The starting design was an antibody Fv modelled against the Mlr4654 protein from Hyphomicrobiales, seated on a patch of acidic loops and neighbouring strands.

Target sequence: MPISYSLPAKRRAAAFIVSAMAGLFAGQALADDVTFIMKNSHENAVEVELYSQDRKHVWPGGNEVYYLDDGDSKQIKLSCQQGETICYGAWVSGDKQTYWGTGPNNKDSCEDCCYTCEGGETEEINLVE

Starting design: VH: QVQLVQSGAEVKKPGASVKVSCKGSGYAFNRYAMHWVRQAPGQRLEWIGEINPVYDIRKYNQKFKGRVTLTVDISASTAYMELSSLRSEDTAVYYCARWPVRGKPDIWGQGTLVTVSS VL: DVVMTQSPLSLPVTPGEPASISCRSSQSFSRNNGYKRVNWYLQKPGQSPQLLIYGLSKRASGVPDRFSGSGSGTDFTLKISRVEAEDVGVYYCMQSFGYTRTFGQGTKVEIK

A model of the two together, with the target as the first chain:
């Protein structure tokens, strides 16, 4: 019983797991992040979602939103796949007809609201009017 | 090479339907919205609608809503525009276009002439 | 629908001279810098349209720096600092302020 409790067998299994995971990195997308710097300069609260253009994925997900009161600034850090294109959608809380970027549910094409997941921060995205 | 290749010219009678295809190559087809634009002889460009393949979201110019249907076949990298209840004023060149995003140029198909005449 | 009105509709130019095309929208949008959702396209003779300017003032890839866009509110301008023979064709502004996209009438630029 003490030998089966000993380090050699468990450490060798852990080493195999590490080696297998290293092999998997050769064929998989790398993890990275990006931080959206968002400021609400609108008079009403704003709700925000972020949408991947590479896959059907929404941040924060789970039918939740990022919420910015009037005058708020938030740094929204996303865990993402390196090189992934991510676009923001923002709208007045309770009024999805007043929106920025892609709007709610990624409903609008947007030329200048998308950023690459490559670490670092966006410029300040100022939701005016 | 990134390109969009459209189906050939069509001649239709009033009341018929037409389905124009647009095959993309050289890029990840599903990552970009596809727009449809037409140009009647001597007239301005006119936006028909757009489709987002990843989210399967469609938008239509209200002028065409009810007569136009946009679809995609992601596995074939092909977008389709179907226009029904054709009228003589639907005579135009129909274009598909990949929506421009930051750092990526737009791409246009070569155009498909649709002629509606009795 | 938002109407985009271009002026002039015909613009004869001399190579080497500047040119300017105006576009006016029927309304201004109160969205995140909504006036910046204006694009410019060039349709050369016998070709499909091609993007020149997006986001009001950003040049598309491969577009020479003699092309510039500007504007605010409801008034937008495309400028060509020195017209070249290859610049002939019809120029269109387009707005994407909301649900729909609307093109202007076009401005035909030709060498006089």
């Amino acid at each position: 019983m003490p030998i089966s409790y000993s380090l050699p067998a468990k450490r060798r299994a852990a080493a195999f797991i590490v080696s297998a995971m290293a092999g998997l990195f050769a064929g998989q997308a790398l993890a990275d992040d990006v931080t959206f710097i968002m400021k609400n300069s609108h008079e009403n609260a704003v709700e925000v979602e972020l949408y991947s253009q590479d896959r059907k994925h929404v941040w924060p997900g789970g039918n939740e939103v990022y919420y910015l009161d009037d005058g708020d600034s938030k740094q929204i850090k996303l865990s993402c796949q390196q090189g992934e294109t991510i676009c923001y959608g923002a709208w007045v809380s309770g009024d999805k007809q007043t929106y920025w970027g892609t709007g709610p549910n990624n409903k609008d094409s947007c030329e200048d609201c998308c950023y690459t997941c490559e670490g670092g921060e966006t410029e300040e995205i100022n939701l005016v009017e | 090479q990134v390109q969009l290749v459209q189906s050939g010219a069509e001649v239709k009678k009033p009341g018929a339907s037409v389905k124009v295809s647009c095959k993309g190559s050289g890029y990840a087809f599903n990552r970009y919205a596809m727009h449809w634009v037409r140009q009647a002889p001597g007239q301005r460009l006119e936006w028909i609608g757009e489709i987002n393949p990843v989210y399967d979201i469609r938008k239509y110019n209200q002028k065409f809503k009810g007569r136009v249907t946009l679809t995609v076949d992601i596995s074939a990298s092909t977008a389709y525009m179907e226009l029904s209840s054709l009228r003589s004023e639907d005579t135009a060149v129909y274009y598909c276009a990949r929506w421009p995003v930051r750092g990526k140029p737009d791409i246009w198909g070569q155009g498909t002439l649709v002629t509606v005449s009795s | 629908d938002v109407v985009m009105t271009q002026s002039p509709l015909s613009l004869p130019v001399t190579p080497g001279e500047p040119a300017s095309i105006s576009c006016r929208s029927s309304q201004s949008f109160s969205r995140n810098n909504g006036y910046k959702r204006v694009n410019w396209y060039l349709q050369k003779p016998g070709q499909s349209p091609q993007l020149l300017i997006y986001g009001l003032s950003k040049r598309a890839s491969g577009v020479p720096d003699r092309f510039s866009g500007s504007g605010s509110g409801t008034d937008f301008t495309l400028k060509i600092s020195r017209v070249e023979a290859e610049d002939v064709g019809v120029y269109y502004c387009m707005q994407s302020f909301g649900y729909t996209r609307t093109f202007g009438q076009g401005t035909k630029v030709e060498i006089k």

All structures and binding effects here are predictions, not measurements, and may be mistaken. Numbering is sequential along each chain. Binder residues are labelled heavy-chain or light-chain, and unlabelled ones belong to the target.

Heavy-chain Arg31 formed a salt bridge with Asp54, while heavy-chain Tyr55 lay against Lys56. Heavy-chain Trp99 and Pro100 rested on Glu111, and basic residues from both chains paired with Asp108, Asp112 and Glu123. Each variant was compared with the parent sequence, meaning the best design up to that point.

Heavy-chain Arg31→Gln + heavy-chain Pro100→Arg + light-chain Arg101→Tyr scored far below the starting design. The original residues had supplied salt bridges to Asp54 and Asp108 and packing on Glu111. The variant could not be placed reliably, so its contacts were unknown.

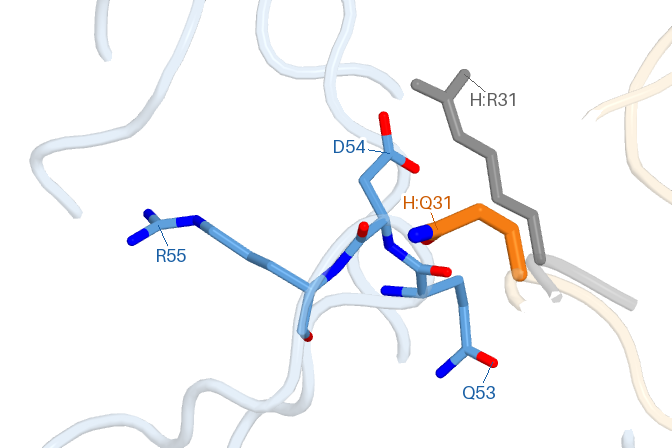
Heavy-chain Arg31→Gln laid onto the earlier pose near Asp54, with the old side chain gray, the new one orange and target residues blue. Dashes in these pictures mark polar contacts in a single prediction; some don't hold up in repeat predictions, and the text doesn't count them.

Heavy-chain Arg31→Tyr + light-chain Gly98→Val also scored far below the parent sequence, with no dependable pose. Tyrosine could not replace the charge facing Asp54, a plausible cost, although valine may also have crowded Tyr99 and Asp108, which the glycine had grazed.

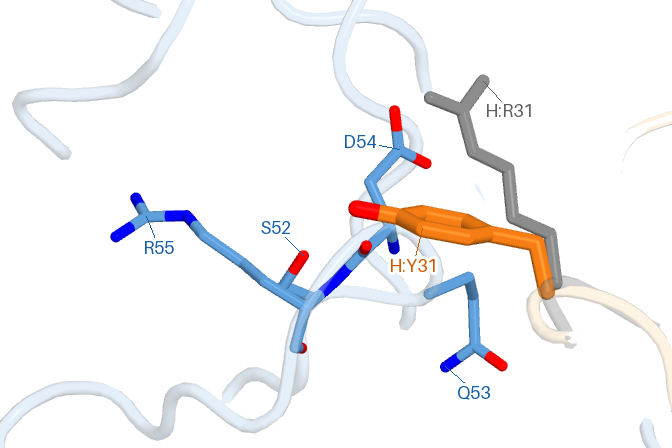
Heavy-chain Arg31→Tyr laid onto the earlier pose near Gln53 and Asp54.

Heavy-chain Arg102→Lys scored about level with the parent sequence. Lysine lost the Asp112 salt bridge but kept the one to Glu123, the packing on Tyr115 and the backbone hydrogen bond to Glu111, apparently enough in this setting. Arginine stayed.

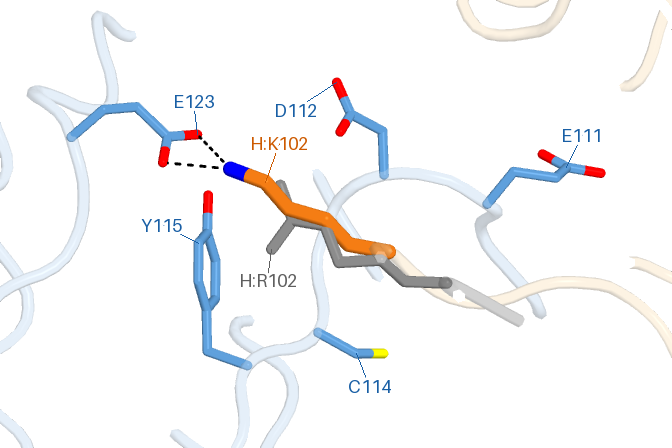
Heavy-chain Arg102→Lys with Asp112, Tyr115 and Glu123.

Light-chain Asn32→Tyr made little difference and was set aside. Packing moved from Trp100 to Thr98 and Glu129, seemingly an even trade.

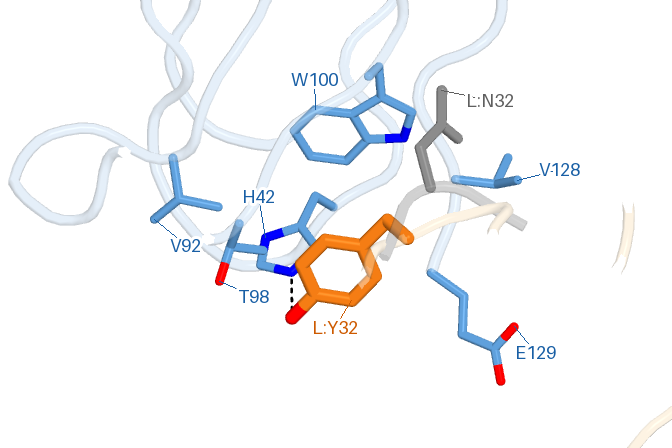
Light-chain Asn32→Tyr near Thr98, Trp100 and Glu129, with the old binder laid onto the new pose.

Heavy-chain Asn52→Arg scored above the parent sequence and was carried forward. Asparagine had only brushed Gln53 and Asn106. Arginine hydrogen-bonded to both the backbone and side chain of Asn106 and packed against Ser109, suggesting that this loop needed a donor with longer reach.

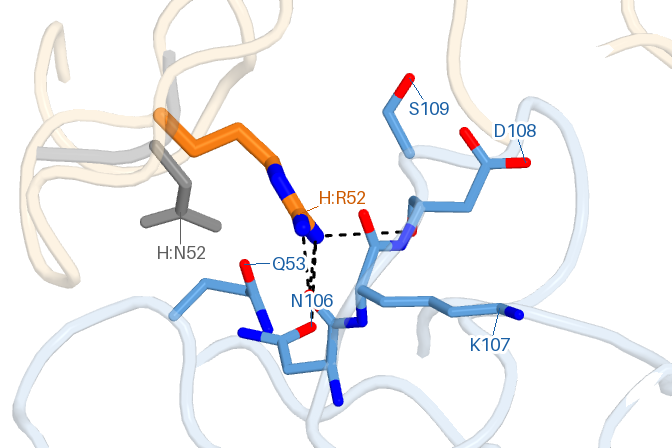
Heavy-chain Asn52→Arg with Asn106, Asp108 and Ser109.

With heavy-chain Tyr32→Gly, the design scored much as before, and tyrosine was retained. The ring had made no consistent target contact, glycine merely grazed Gln53, and gains and losses elsewhere appeared to cancel.

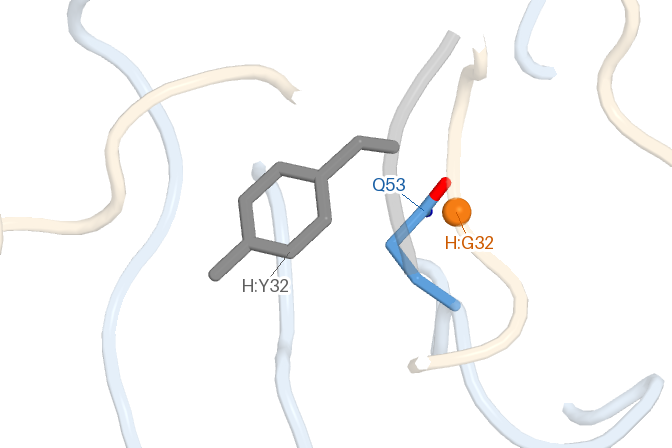
Heavy-chain Tyr32→Gly near Gln53.

The heavy-chain Val101→Asn variant scored above the parent sequence and replaced it. Valine had scarcely reached Cys110 and Glu111, whereas asparagine hydrogen-bonded to the backbone of Cys113 and Cys114 and lay against the latter. An amide can satisfy exposed peptide groups as a hydrocarbon cannot, which probably explained the gain.

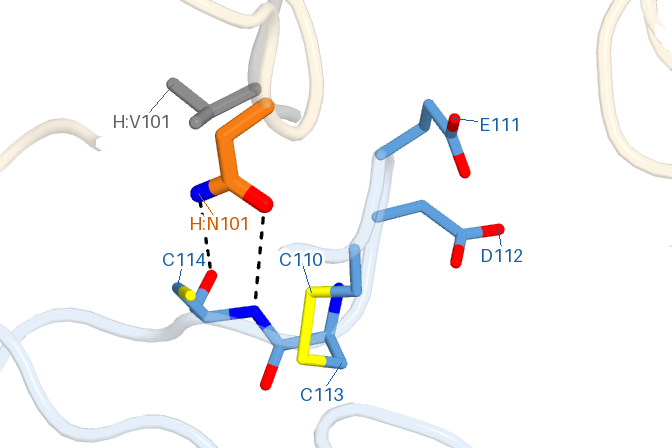
Heavy-chain Val101→Asn with Cys113 and Cys114.

Heavy-chain Ile57→Arg + light-chain Tyr54→Lys scored far below the parent sequence. Arginine exchanged packing on Asn106 for backbone hydrogen bonds to Asn105 and Asn106. Lysine formed a salt bridge with Asp112, but the ring's packing on Glu111 and Asp112 vanished, as did the bond from light-chain Asn39 to Glu111. The new polar contacts may not have repaid the lost packing, though neither substitution was tested alone.

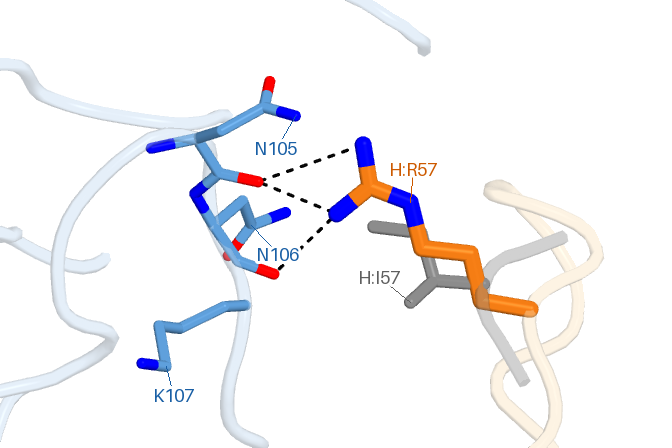
Heavy-chain Ile57→Arg with Asn105 and Asn106.

Heavy-chain Asn30→Thr + light-chain Arg31→Gly + light-chain Tyr54→Phe scored above the parent sequence, and all three were kept. Threonine turned a glancing contact into a hydrogen bond with the Gln53 backbone. Glycine, like the arginine before it, hardly met the target, but nearby light-chain Asn33 and Arg37 gained hydrogen bonds to Tyr99. Phenylalanine gave up a hydrogen bond to Asp112 while preserving the ring's packing. The credit could not be divided among them.

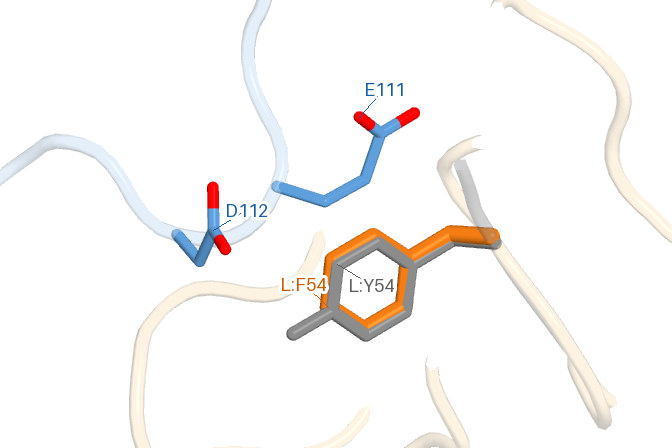
Light-chain Tyr54→Phe with Glu111 and Asp112.

Light-chain Thr100→Pro came in below the new parent sequence. Neither residue contacted the target consistently, so the effect was presumably indirect. Proline restricts the backbone and may have shifted its surroundings: among other rearrangements, heavy-chain His35 lost its hydrogen bond to Ser109 and heavy-chain Lys59 its salt bridge to Asp108.

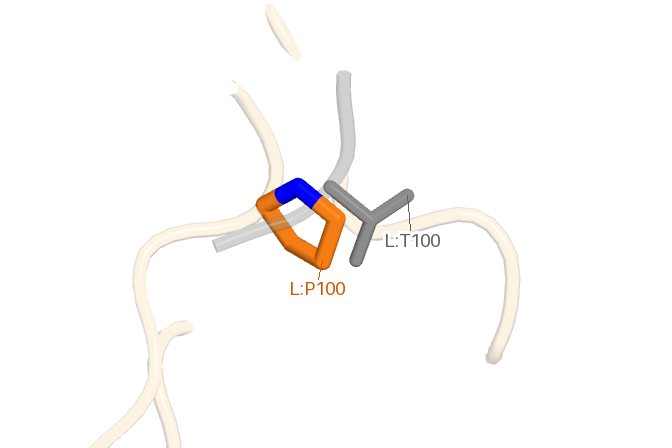
Light-chain Thr100→Pro, with no target residue close enough to draw.

Heavy-chain Arg52→Asn + heavy-chain Trp99→Phe + light-chain Lys36→Arg scored far below the parent sequence. Asparagine surrendered the hydrogen bonds to Asn106 and Asp108, undoing an earlier gain. Phenylalanine, smaller than tryptophan and lacking its NH, lost the packing on Ser109 and the hydrogen bond to Glu111. The light-chain arginine bonded to the backbone of Glu129, where lysine had packed. The heavy-chain losses seemed the likelier cause.

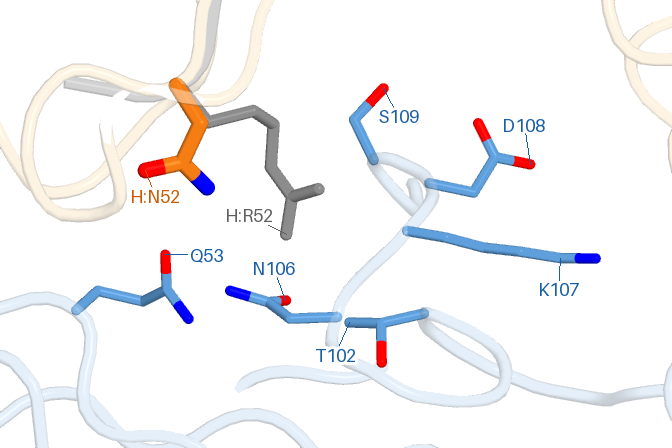
Heavy-chain Arg52→Asn with Asn106 and Asp108.

Combining heavy-chain Arg31→Gln + heavy-chain Tyr55→Asn + heavy-chain Asn101→Phe put the design far below the parent sequence. No trustworthy pose emerged. The replaced residues had held Asp54, the Ser52 and His57 backbone, and Cys114 respectively, so several anchors were probably disturbed together.

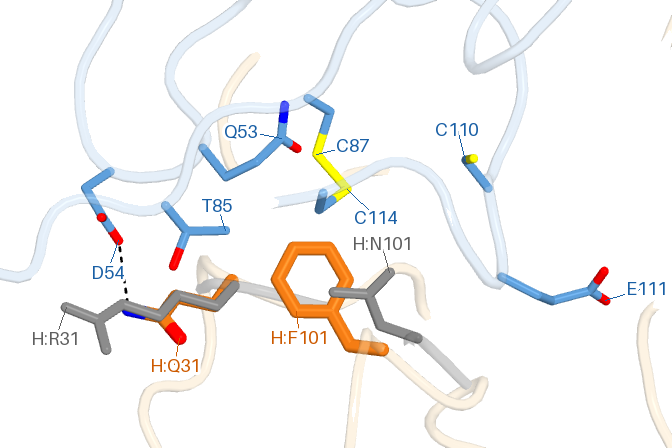
Heavy-chain Arg31→Gln and Asn101→Phe with Asp54, Thr85 and Cys114.

Heavy-chain Tyr32→Gly, tried on the current parent sequence, scored far below it. Again the tyrosine had no lasting target contact and glycine only skimmed Gln53. This time heavy-chain Thr30 lost its bond to Gln53, heavy-chain His35 its bond to Ser109, and heavy-chain Tyr55 its packing on Tyr51. The ring may have supported a loop arrangement that mattered less when the same substitution was neutral.

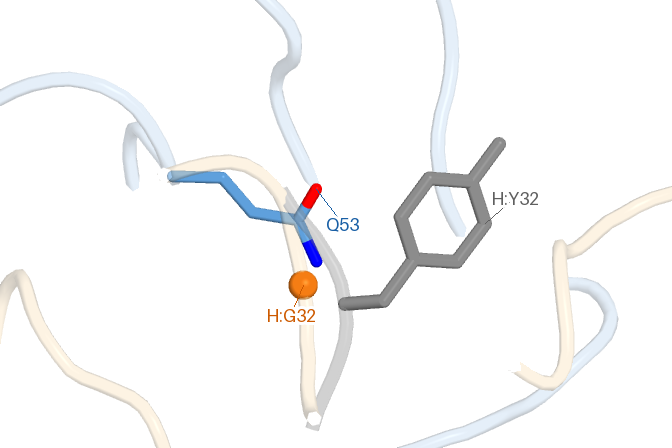
Heavy-chain Tyr32→Gly beside Gln53.

Repeating heavy-chain Arg102→Lys gave a variant that scored below the parent sequence. Both residues packed against Asp112 and Tyr115 and paired with Glu123, so local contacts did not explain the drop. Light-chain contacts with Thr98, Ser109 and Glu129 were lost, which may have contributed.

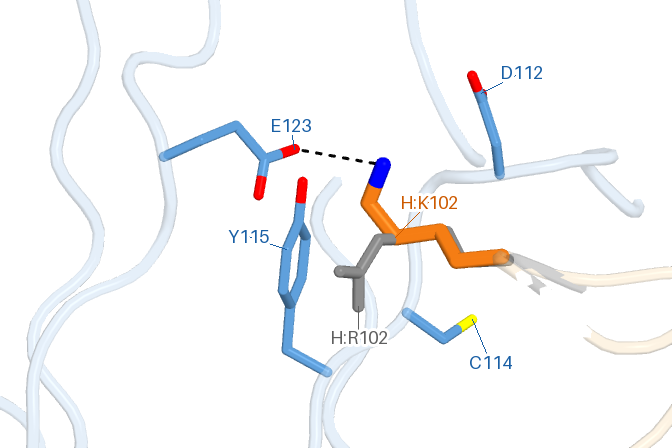
Heavy-chain Arg102→Lys beside Asp112, Tyr115 and Glu123.

Heavy-chain Arg52→Lys + heavy-chain Tyr55→Trp scored above the parent sequence and took its place. Lysine preserved arginine's hydrogen bonds to Asn106 and Asp108. Tryptophan kept the backbone bond to Ser52, lost the one to His57, and extended the packing from Tyr51 and Lys56 onto His57 and Val58. The broader ring was a plausible source of the gain, but its effect was not isolated.

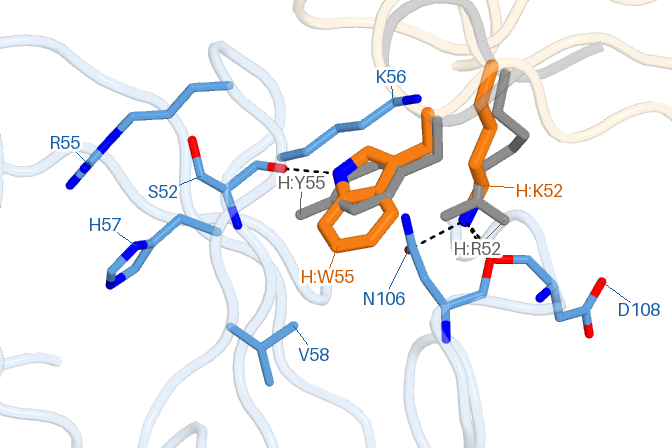
Heavy-chain Tyr55→Trp and Arg52→Lys with Lys56, His57, Val58, Asn106 and Asp108.

Heavy-chain Asn101→Val + light-chain Phe54→Tyr, both reversions, scored far below the parent sequence. Valine lost the hydrogen bond and packing at Cys114, while tyrosine covered Glu111 and Asp112 much as phenylalanine had. Together with the earlier single substitution, this pointed to the missing amide as the likely main cost.

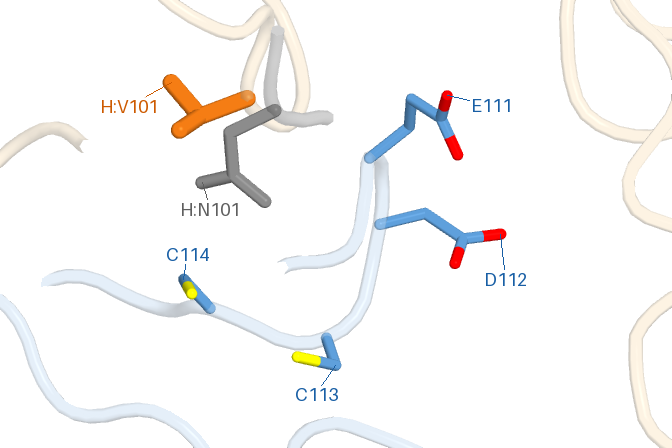
Heavy-chain Asn101→Val with Glu111 and Cys114.

Light-chain Asn32→His scored on a par with the parent sequence and was not adopted. Histidine hydrogen-bonded to His42 and packed against Thr98 and Glu129, which asparagine had only brushed. The contacts did not reveal why this brought no benefit.

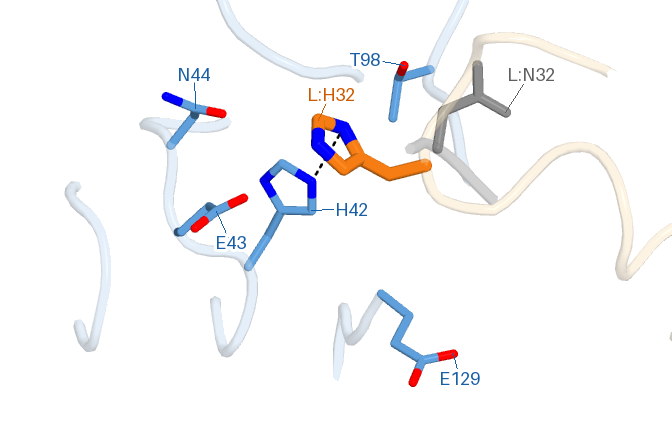
Light-chain Asn32→His with His42, Thr98 and Glu129.

The best design overall carried heavy-chain Asn30→Thr + Asn52→Lys + Tyr55→Trp + Val101→Asn and light-chain Arg31→Gly + Tyr54→Phe. It scored far above the start, with a confidently predicted interface.

Final design: VH: QVQLVQSGAEVKKPGASVKVSCKGSGYAFTRYAMHWVRQAPGQRLEWIGEIKPVWDIRKYNQKFKGRVTLTVDISASTAYMELSSLRSEDTAVYYCARWPNRGKPDIWGQGTLVTVSS VL: DVVMTQSPLSLPVTPGEPASISCRSSQSFSGNNGYKRVNWYLQKPGQSPQLLIFGLSKRASGVPDRFSGSGSGTDFTLKISRVEAEDVGVYYCMQSFGYTRTFGQGTKVEIK

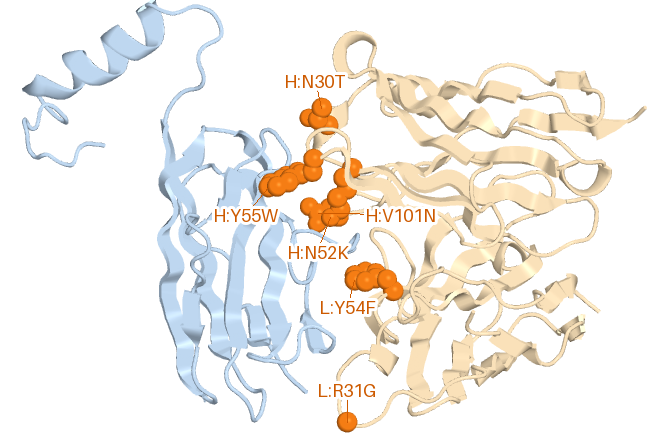
The whole final complex, with the target pale blue, the binder pale orange and side chains that differ from the start as orange spheres.

Against this target, the predictions favored positive charges facing the acidic residues: heavy-chain Arg31 at Asp54, heavy-chain Arg102 at Glu123, light-chain Lys58 at Asp112 and light-chain Arg101 at Asp108. The clearest individual gains came with hydrogen bonds to target backbone, from a long basic side chain at heavy-chain 52 reaching Asn106 and an amide at heavy-chain 101 reaching Cys114. Aromatic packing completed the favored interface, with tryptophan at heavy-chain 55 and 99 and a ring at light-chain 54, although these positions were varied only in combinations.

The predictions argued against shortening heavy-chain 52 to asparagine, making heavy-chain 101 hydrophobic or placing proline at light-chain 100. They also disfavored combinations that removed heavy-chain Arg31 or traded packing for extra charge. Heavy-chain Tyr32 and Arg102 were best left alone, since substitutions tolerated there early became costly once the rest of the interface had changed.